The starting design is a 75-residue minibinder set against a PID domain-containing protein from Rhabditida. All structures and binding effects described here are computed predictions, not experimental measurements.

Target sequence: MQSSLLACNVAYIGSVDCESLTGSECVRRAVARTVEDTQRGLSRPVSVHFKVSSQGVTLTDNTRKVFFRRHFPVNTVIFAGMDPADRKFDNYCVIGFHDSCVRNARLFAIVARKPSSMENACHVFAEFEPEQPASAVVNFINKVLFANRRS

Starting binder sequence: GSGNPELVIKEILGDEIKVYENKLREELVEGFEEPQLVLEVKYKEGNKLEEIELIMSKETYEELMKKAVEKMMNQ

Here is the predicted structure of the unmutated complex.
């Protein structure tokens, strides 16, 4: 039975506007920008619950009194991929990860069309759970969302 | 200014955003025993158009509303 669902905790590093860009180069640029912003203290990564199903991707920030929930319908998710530069991220500064600091975390991203727009944004994440490495999340997205995409 | 929910939204997301739509509803959210408030928000920050749901307890909403009103009264 292929009613598969993937859900895990990851770090949400940030997002950048990509205009009409997509693909690996969009991911490379977005990872570089969001990691730099974090290092400069211009943004603070947060832990999120990352859920993938045939309906799309849902992010839930459940670490605070106010939860942020963001849904990317399947028809808006254009690309998912690992950071081509294979940068490593130290989860030390991630809000919501209590006692653990996942060193050498790999980064991945999704490119999604913005609401009511022809433009894209790239959302960057770092793996956190050893049982759910970034490559496994990306592979699952490709199998579930893109294999079922309507033309 | 539109009204009460926008004050809470700006307290959470910042005063510089432009709120286009908001809708407040209740939802029994997974992992909670009590219904939570869900603010569905469409907003713009600079040139970035965003959609997001802000989920909180009724108590937290009231706390944020009180904080936002107090800031207005202290200007």
């Amino acid at each position: 039975m292929q009613s598969s669902l993937l859900a895990c905790n990851v770090a949400y590093i940030g997002s950048v506007d990509c205009e009409s860009l997509t693909g690996s180069e969009c991911v490379r640029r977005a990872v570089a920008r969001t990691v730099e912003d974090t290092q400069r203290g211009l943004s603070r990564p947060v832990s999120v619950h990352f859920k993938v199903s045939s309906q799309g991707v849902t992010l839930t920030d459940n670490t605070r009194k106010v939860f942020f929930r963001r849904h990317f319908p399947v028809n808006t998710v254009i690309f998912a991929g690992m950071d081509p530069a294979d940068r490593k991220f130290d989860n030390y500064c991630v809000i919501g990860f209590h006692d653990s600091c996942v060193r050498n975390a790999r980064l991945f991203a999704i490119v999604a069309r913005k609401p009511s727009s022809m433009e894209n944004a790239c959302h960057v994440f770092a793996e956190f759970e050893p049982e759910q490495p970034a490559s496994a999340v990306v592979n699952f997205i490709n199998k579930v969302l893109f294999a079922n995409r309507r033309s | 200014g539109s009204g009460n929910p926008e004050l809470v939204i700006k307290e959470i997301l910042g005063d510089e955003i432009k709120v286009y739509e908001n809708k407040l509803r209740e939802e029994l959210v997974e992992g909670f025993e009590e219904p939570q408030l869900v603010l569905e928000v469409k907003y713009k920050e600079g040139n970035k158009l965003e959609e997001i749901e802000l989920i909180m307890s009724k108590e937290t909403y009231e706390e944020l509303m009180k904080k936002a009103v107090e800031k207005m009264m202290n200007q």

The binder lays its third strand alongside a target strand, with backbone hydrogen bonds from binder E53 to target R69 and from binder I55 to target F67. Binder I12, L13, F32, I52, L54, I55 and M56 cover the hydrophobic target stretch V66, F67 and F68, while binder E51 rests on target P115. Salt bridges surround this patch: binder E27 and E53 pair with target R69, binder E50 with target R70, and binder E63 with target K65.

Each trial modifies the reference, the best design so far, which is initially the starting design.

## Trial 1: E53L/E63Y

The E53L/E63Y variant is predicted to bind more weakly than the reference. Binder E53 on the third strand and E63 on the second helix pair with target R69 and K65, and neither replacement carries a charge. The variant has no reliable pose, so lost salt bridges are only a plausible explanation. The reference stays.

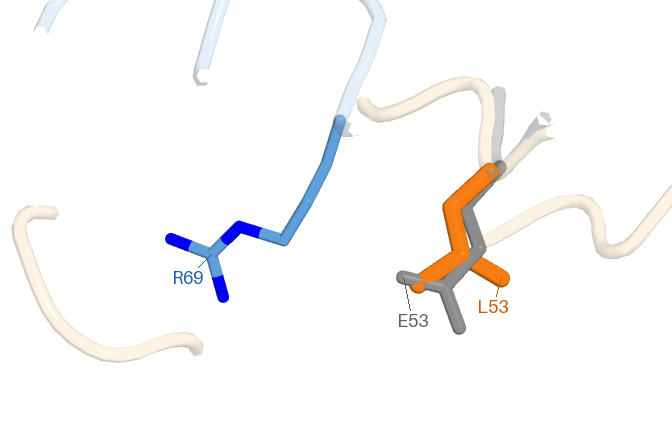
E53L beside target R69, with the old side chain in gray, the new one in orange and the target in blue. Only one of the repeated predictions is pictured each time, with dashes for its possible hydrogen bonds; the text goes by what most predictions agree on, which may be fewer bonds.

## Trial 2: L49R/E53M

L49R/E53M gives a predicted loss and is dropped. Binder L49, early in the third strand, only grazes target P115. Methionine at binder position 53 has roughly the reach of glutamate but cannot form its salt bridge to target R69. The variant cannot be placed with confidence, and either swap could be responsible.

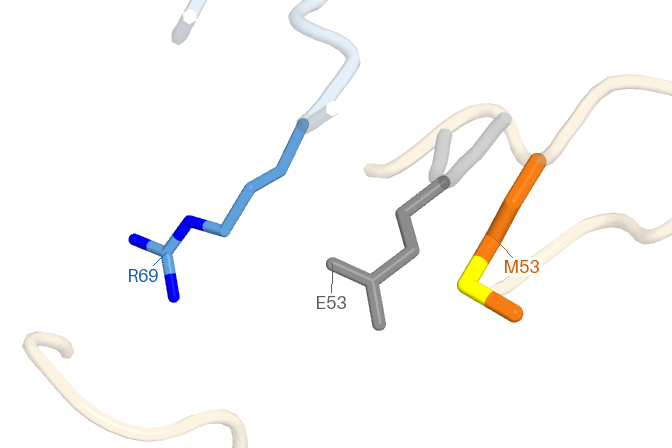
E53M beside target R69.

## Trial 3: E51F/E53F

E51F/E53F is predicted to bind much more weakly. Aromatic rings replace the binder glutamates lying against target P115 and R69, and no dependable pose results. Added bulk and lost negative charge may both matter next to this basic target strand. Neither swap is kept.

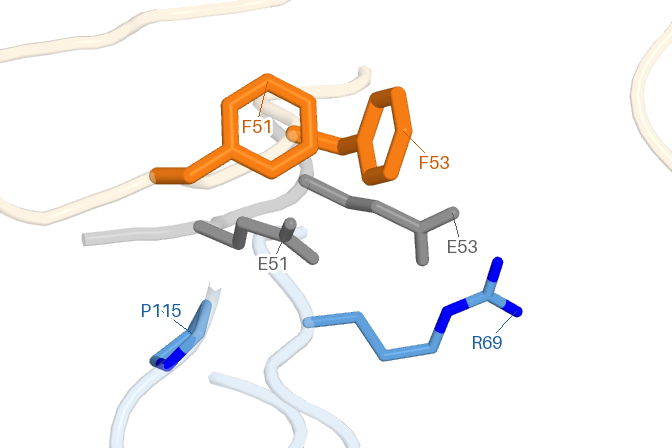
E53F and E51F with target R69 and P115.

## Trial 4: I55Q

I55Q leaves predicted binding about the same. The binder glutamine keeps the backbone hydrogen bond and packing with target F67, and trades packing against target R69 for a hydrogen bond. Binder L54 also picks up target V66. A neutral polar side chain seems to be a fair exchange here, but the reference retains isoleucine.

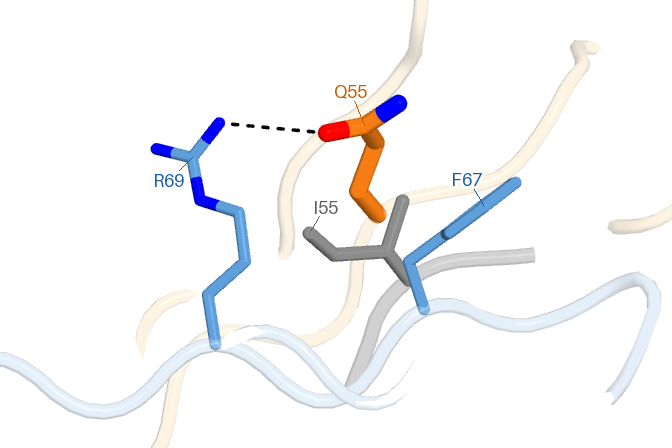
I55Q with target F67 and R69.

## Trial 5: K48D/L64N

K48D/L64N brings a large predicted gain and becomes the reference. Binder K48, on the third strand, only brushes target S15 and D17, whereas D48 forms a salt bridge with target K114, despite sitting near the like-charged target D17. Binder position 64, on the second helix, makes marginal contact with target V66 before and after. Elsewhere, binder L49 settles onto target P115 and binder L54 onto target V66. The charge reversal is an attractive explanation, but neither swap is tested alone.

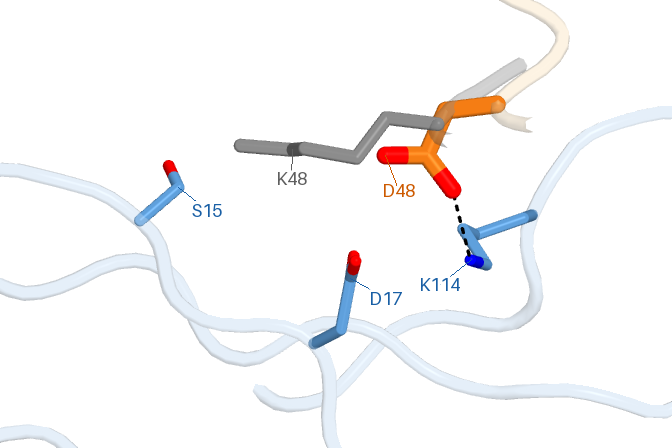
K48D with target S15, D17 and K114.

## Trial 6: E53N/I55V

E53N/I55V produces a large predicted loss and is set aside. Both binder positions keep their backbone hydrogen bonds and packing with the target strand, but N53 lacks the salt bridge to target R69. This points to the charge at position 53, although the smaller valine may also contribute.

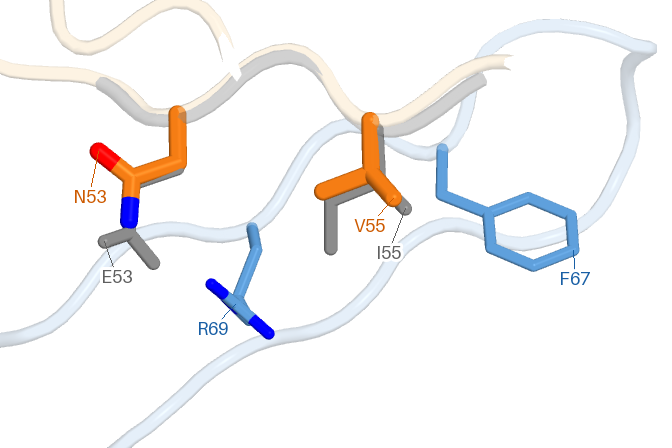
I55V and E53N with target F67 and R69.

## Trial 7: V38W

With V38W alone, the binder is predicted to bind much more weakly. Binder V38, on the second strand, hardly reaches target R69. Tryptophan packs against that arginine, but binder E27 loses its salt bridge to it, and the like-charged binder R25 is no longer close to it either. The ring appears to disturb the arrangement around R69 at a cost its packing does not repay. Valine stays.

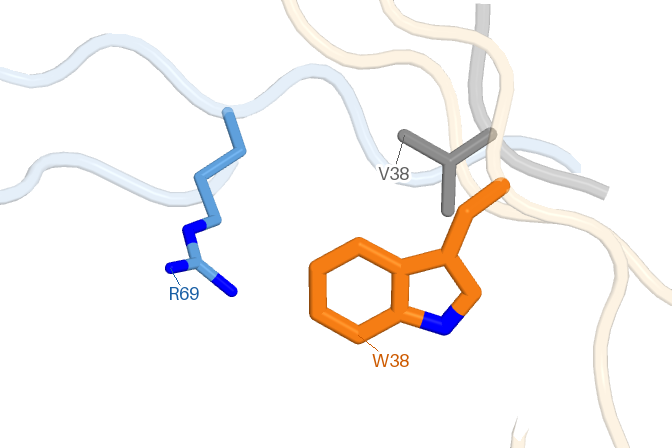
V38W beside target R69.

## Trial 8: Y43E

Y43E gives a large predicted loss and is discarded. Binder Y43, on the second strand, has only glancing contact with target R70. An acid might seem to suit that neighbor, yet the variant has no trustworthy pose. The contacts do not explain this; the ring may support the binder's own fold.

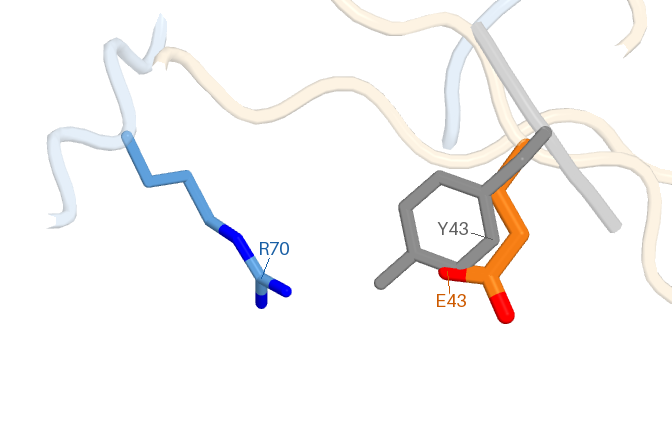
Y43E beside target R70.

## Trial 9: L13F/I52D

L13F/I52D is predicted to bind far more weakly. On the binder's first helix, F13 still packs against target F68. Binder D52, however, leaves F68 and forms a salt bridge with target R70, while binder E30 gains one with target K51. The new charge pairs apparently cannot replace hydrophobic cover on F68, though the larger F13 may share the blame. The reference is unchanged.

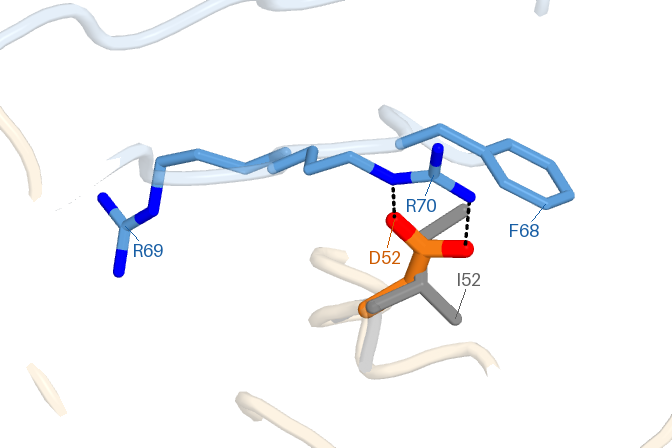
I52D with target F68, R69 and R70.

## Trial 10: E53D

E53D is predicted to bind more tightly and is carried forward. Binder D53 keeps the backbone hydrogen bond, packing and salt bridge with target R69, and binder T60 now rests against target K65. The swap preserves the charge and removes one methylene, so the shorter acid may let the two proteins fit together better.

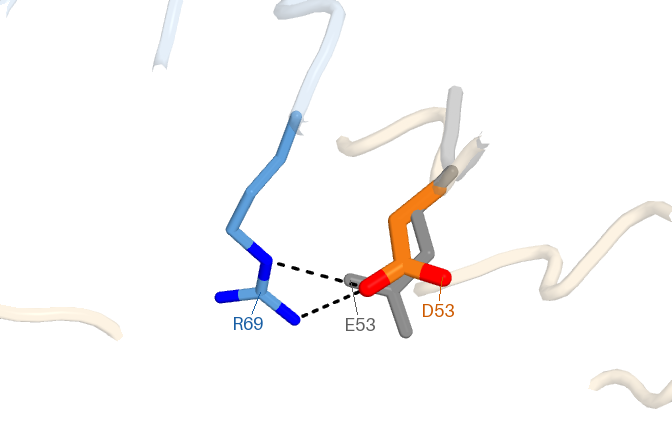
E53D beside target R69.

## Trial 11: E50Q/M56I

A large predicted loss follows E50Q/M56I, and neither swap is kept. Binder Q50 gives up the salt bridge with target R70 and scarcely contacts it. Farther along the third strand, binder I56 packs against target V66 as methionine does. The missing charge is the more visible cause, but branching at position 56 could matter too.

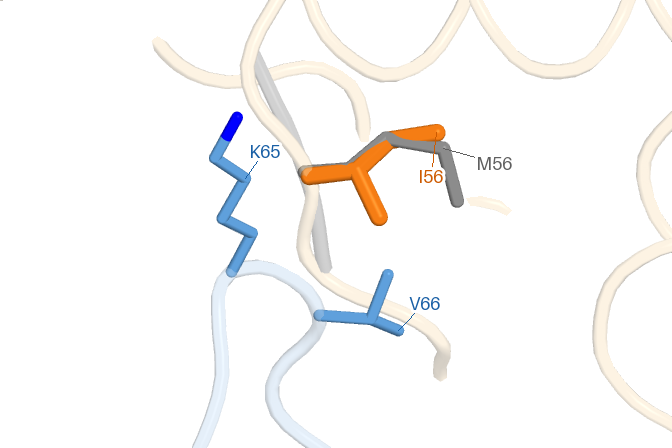
M56I with target K65 and V66.

## Trial 12: F32Y/E51L

F32Y/E51L yields a predicted gain, and both swaps enter the reference. The partners are unchanged: binder loop residue 32 lies on target F67, and binder residue 51 on target P115. Leucine plausibly suits the nonpolar proline ring better than glutamate does, but the contacts do not reveal which swap helps.

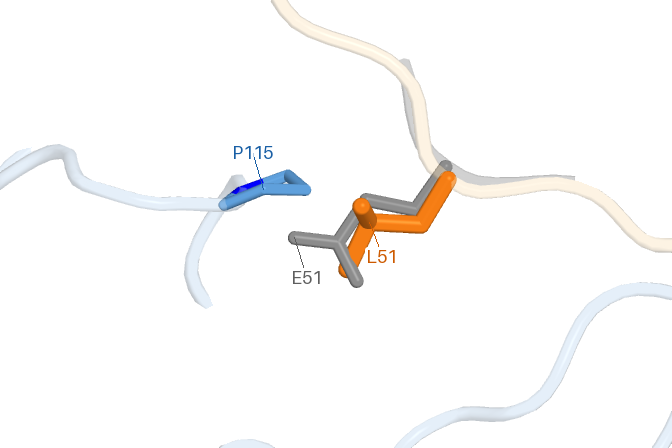
E51L beside target P115.

## Trial 13: Y43F/E63K

Y43F/E63K is predicted to bind much more weakly and is dropped. Binder position 43 has no persistent target contact with either ring. Binder K63 loses the salt bridge to target K65, and binder T60 loses its packing there too. Repulsion between the lysines may push the second helix away, although the lost tyrosine hydroxyl cannot be ruled out.

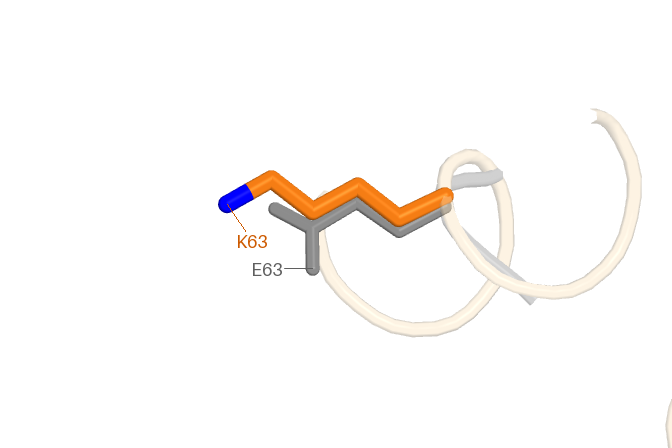
E63K, with the old binder laid onto the new pose and no target residue near enough to draw.

## Trial 14: Y32E

Y32E makes no appreciable difference to predicted binding. Binder Y32 packs against target F67, while glutamate only skims it. This loop contact therefore seems dispensable, perhaps because binder I55 also covers F67. The reference keeps tyrosine.

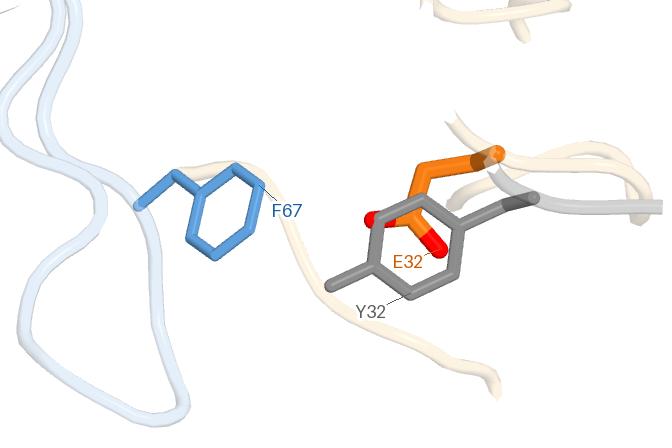
Y32E beside target F67.

## Trial 15: I12L/V38Y

I12L/V38Y results in a large predicted loss and is not retained. Binder I12, on the first helix, sits against target V66 and F68, and binder V38 lies at the fringe of target R69. The variant's placement is uncertain. An aromatic ring at position 38 recalls V38W, but the altered shape at position 12 may also hurt.

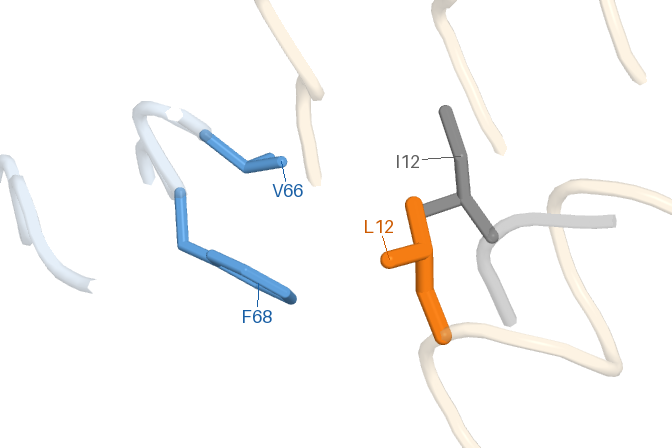
I12L with target V66 and F68.

## Trial 16: I55K

The single swap I55K is predicted to bind far more weakly. Binder I55 lies against target F67 and R69, and lysine leaves no credible pose. Since glutamine is tolerated in trial 4, positive charge next to R69 is a likelier problem than polarity itself. Isoleucine stays.

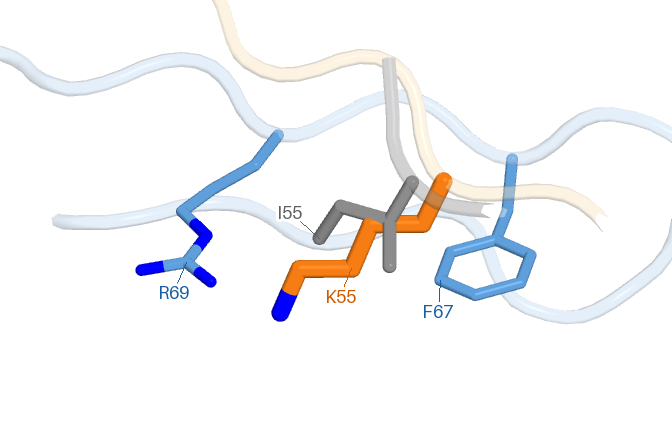
I55K with target F67 and R69.

## Trial 17: I52L/D53V

I52L/D53V gives a large predicted loss and is discarded. In the reference, binder I52 covers target F68 and binder D53 pairs with target R69. No reliable pose shows the new contacts. The result fits every earlier removal of the acid at position 53, though leucine may also sit less well on F68.

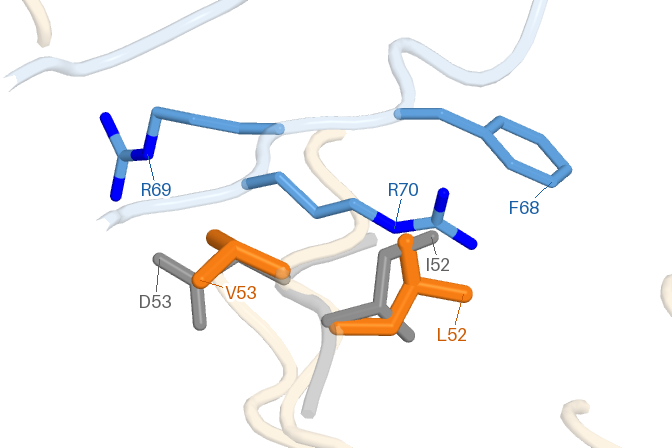
D53V and I52L with target F68, R69 and R70, the variant laid onto the earlier design's pose.

## Trial 18: L13Y/D48S

L13Y/D48S is predicted to bind much more weakly, so the reference stands. Binder L13 packs against target F68. Binder D48 remains near target D17, but its salt bridge to target K114 is no longer evident in this reference. Tyrosine may crowd the hydrophobic patch, and serine removes a charge, but without a dependable pose the cause is unresolved.

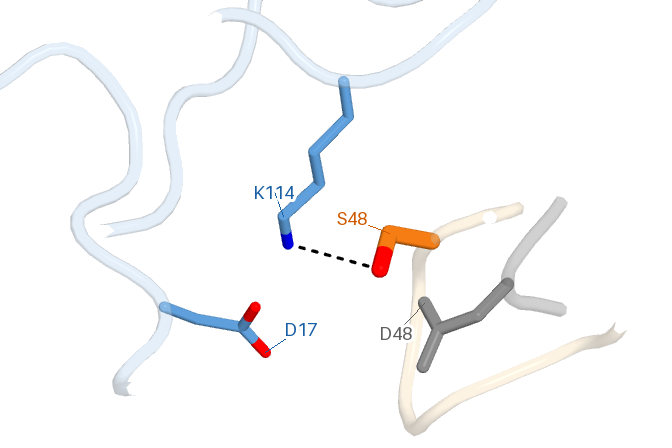
D48S with target D17 and K114.

## The resulting design

The best design is the reference from trial 12, carrying F32Y/K48D/E51L/E53D/L64N. It is predicted to bind much more tightly than the starting design, and its interface is modelled with confidence.

Final binder sequence: GSGNPELVIKEILGDEIKVYENKLREELVEGYEEPQLVLEVKYKEGNDLELIDLIMSKETYEENMKKAVEKMMNQ

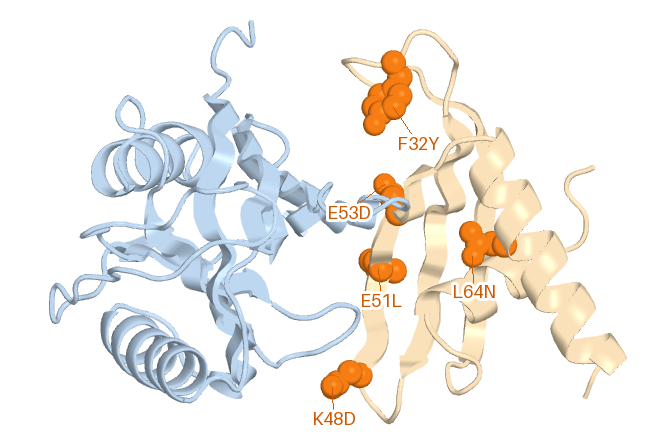
The final complex, with the target pale blue, the binder pale orange and side chains that differ from the start as orange spheres.

The predictions favor a binder strand that pairs its backbone with target F67 and R69 through positions 55 and 53. Around it, they favor aliphatic side chains at binder positions 12, 13, 52 and 54, along with M56, covering target V66 and F68, and leucines at 49 and 51 against target P115. Binder position 55 accepts isoleucine or glutamine, and loop position 32 appears permissive.

The favored rim is acidic: binder E27 and D53 face target R69, binder E50 faces target R70, and binder E63 faces target K65. Aspartate does better than glutamate at 53, and binder D48 and N64 are favored as a pair.

The predictions argue against lysine at binder position 55, tryptophan at 38 and glutamate at 43, each tested alone. On the less direct evidence of paired swaps, they also disfavor removing the acids at 50, 53 or 63, putting aromatic rings at 13, and trading hydrophobic packing at 52 for a salt bridge.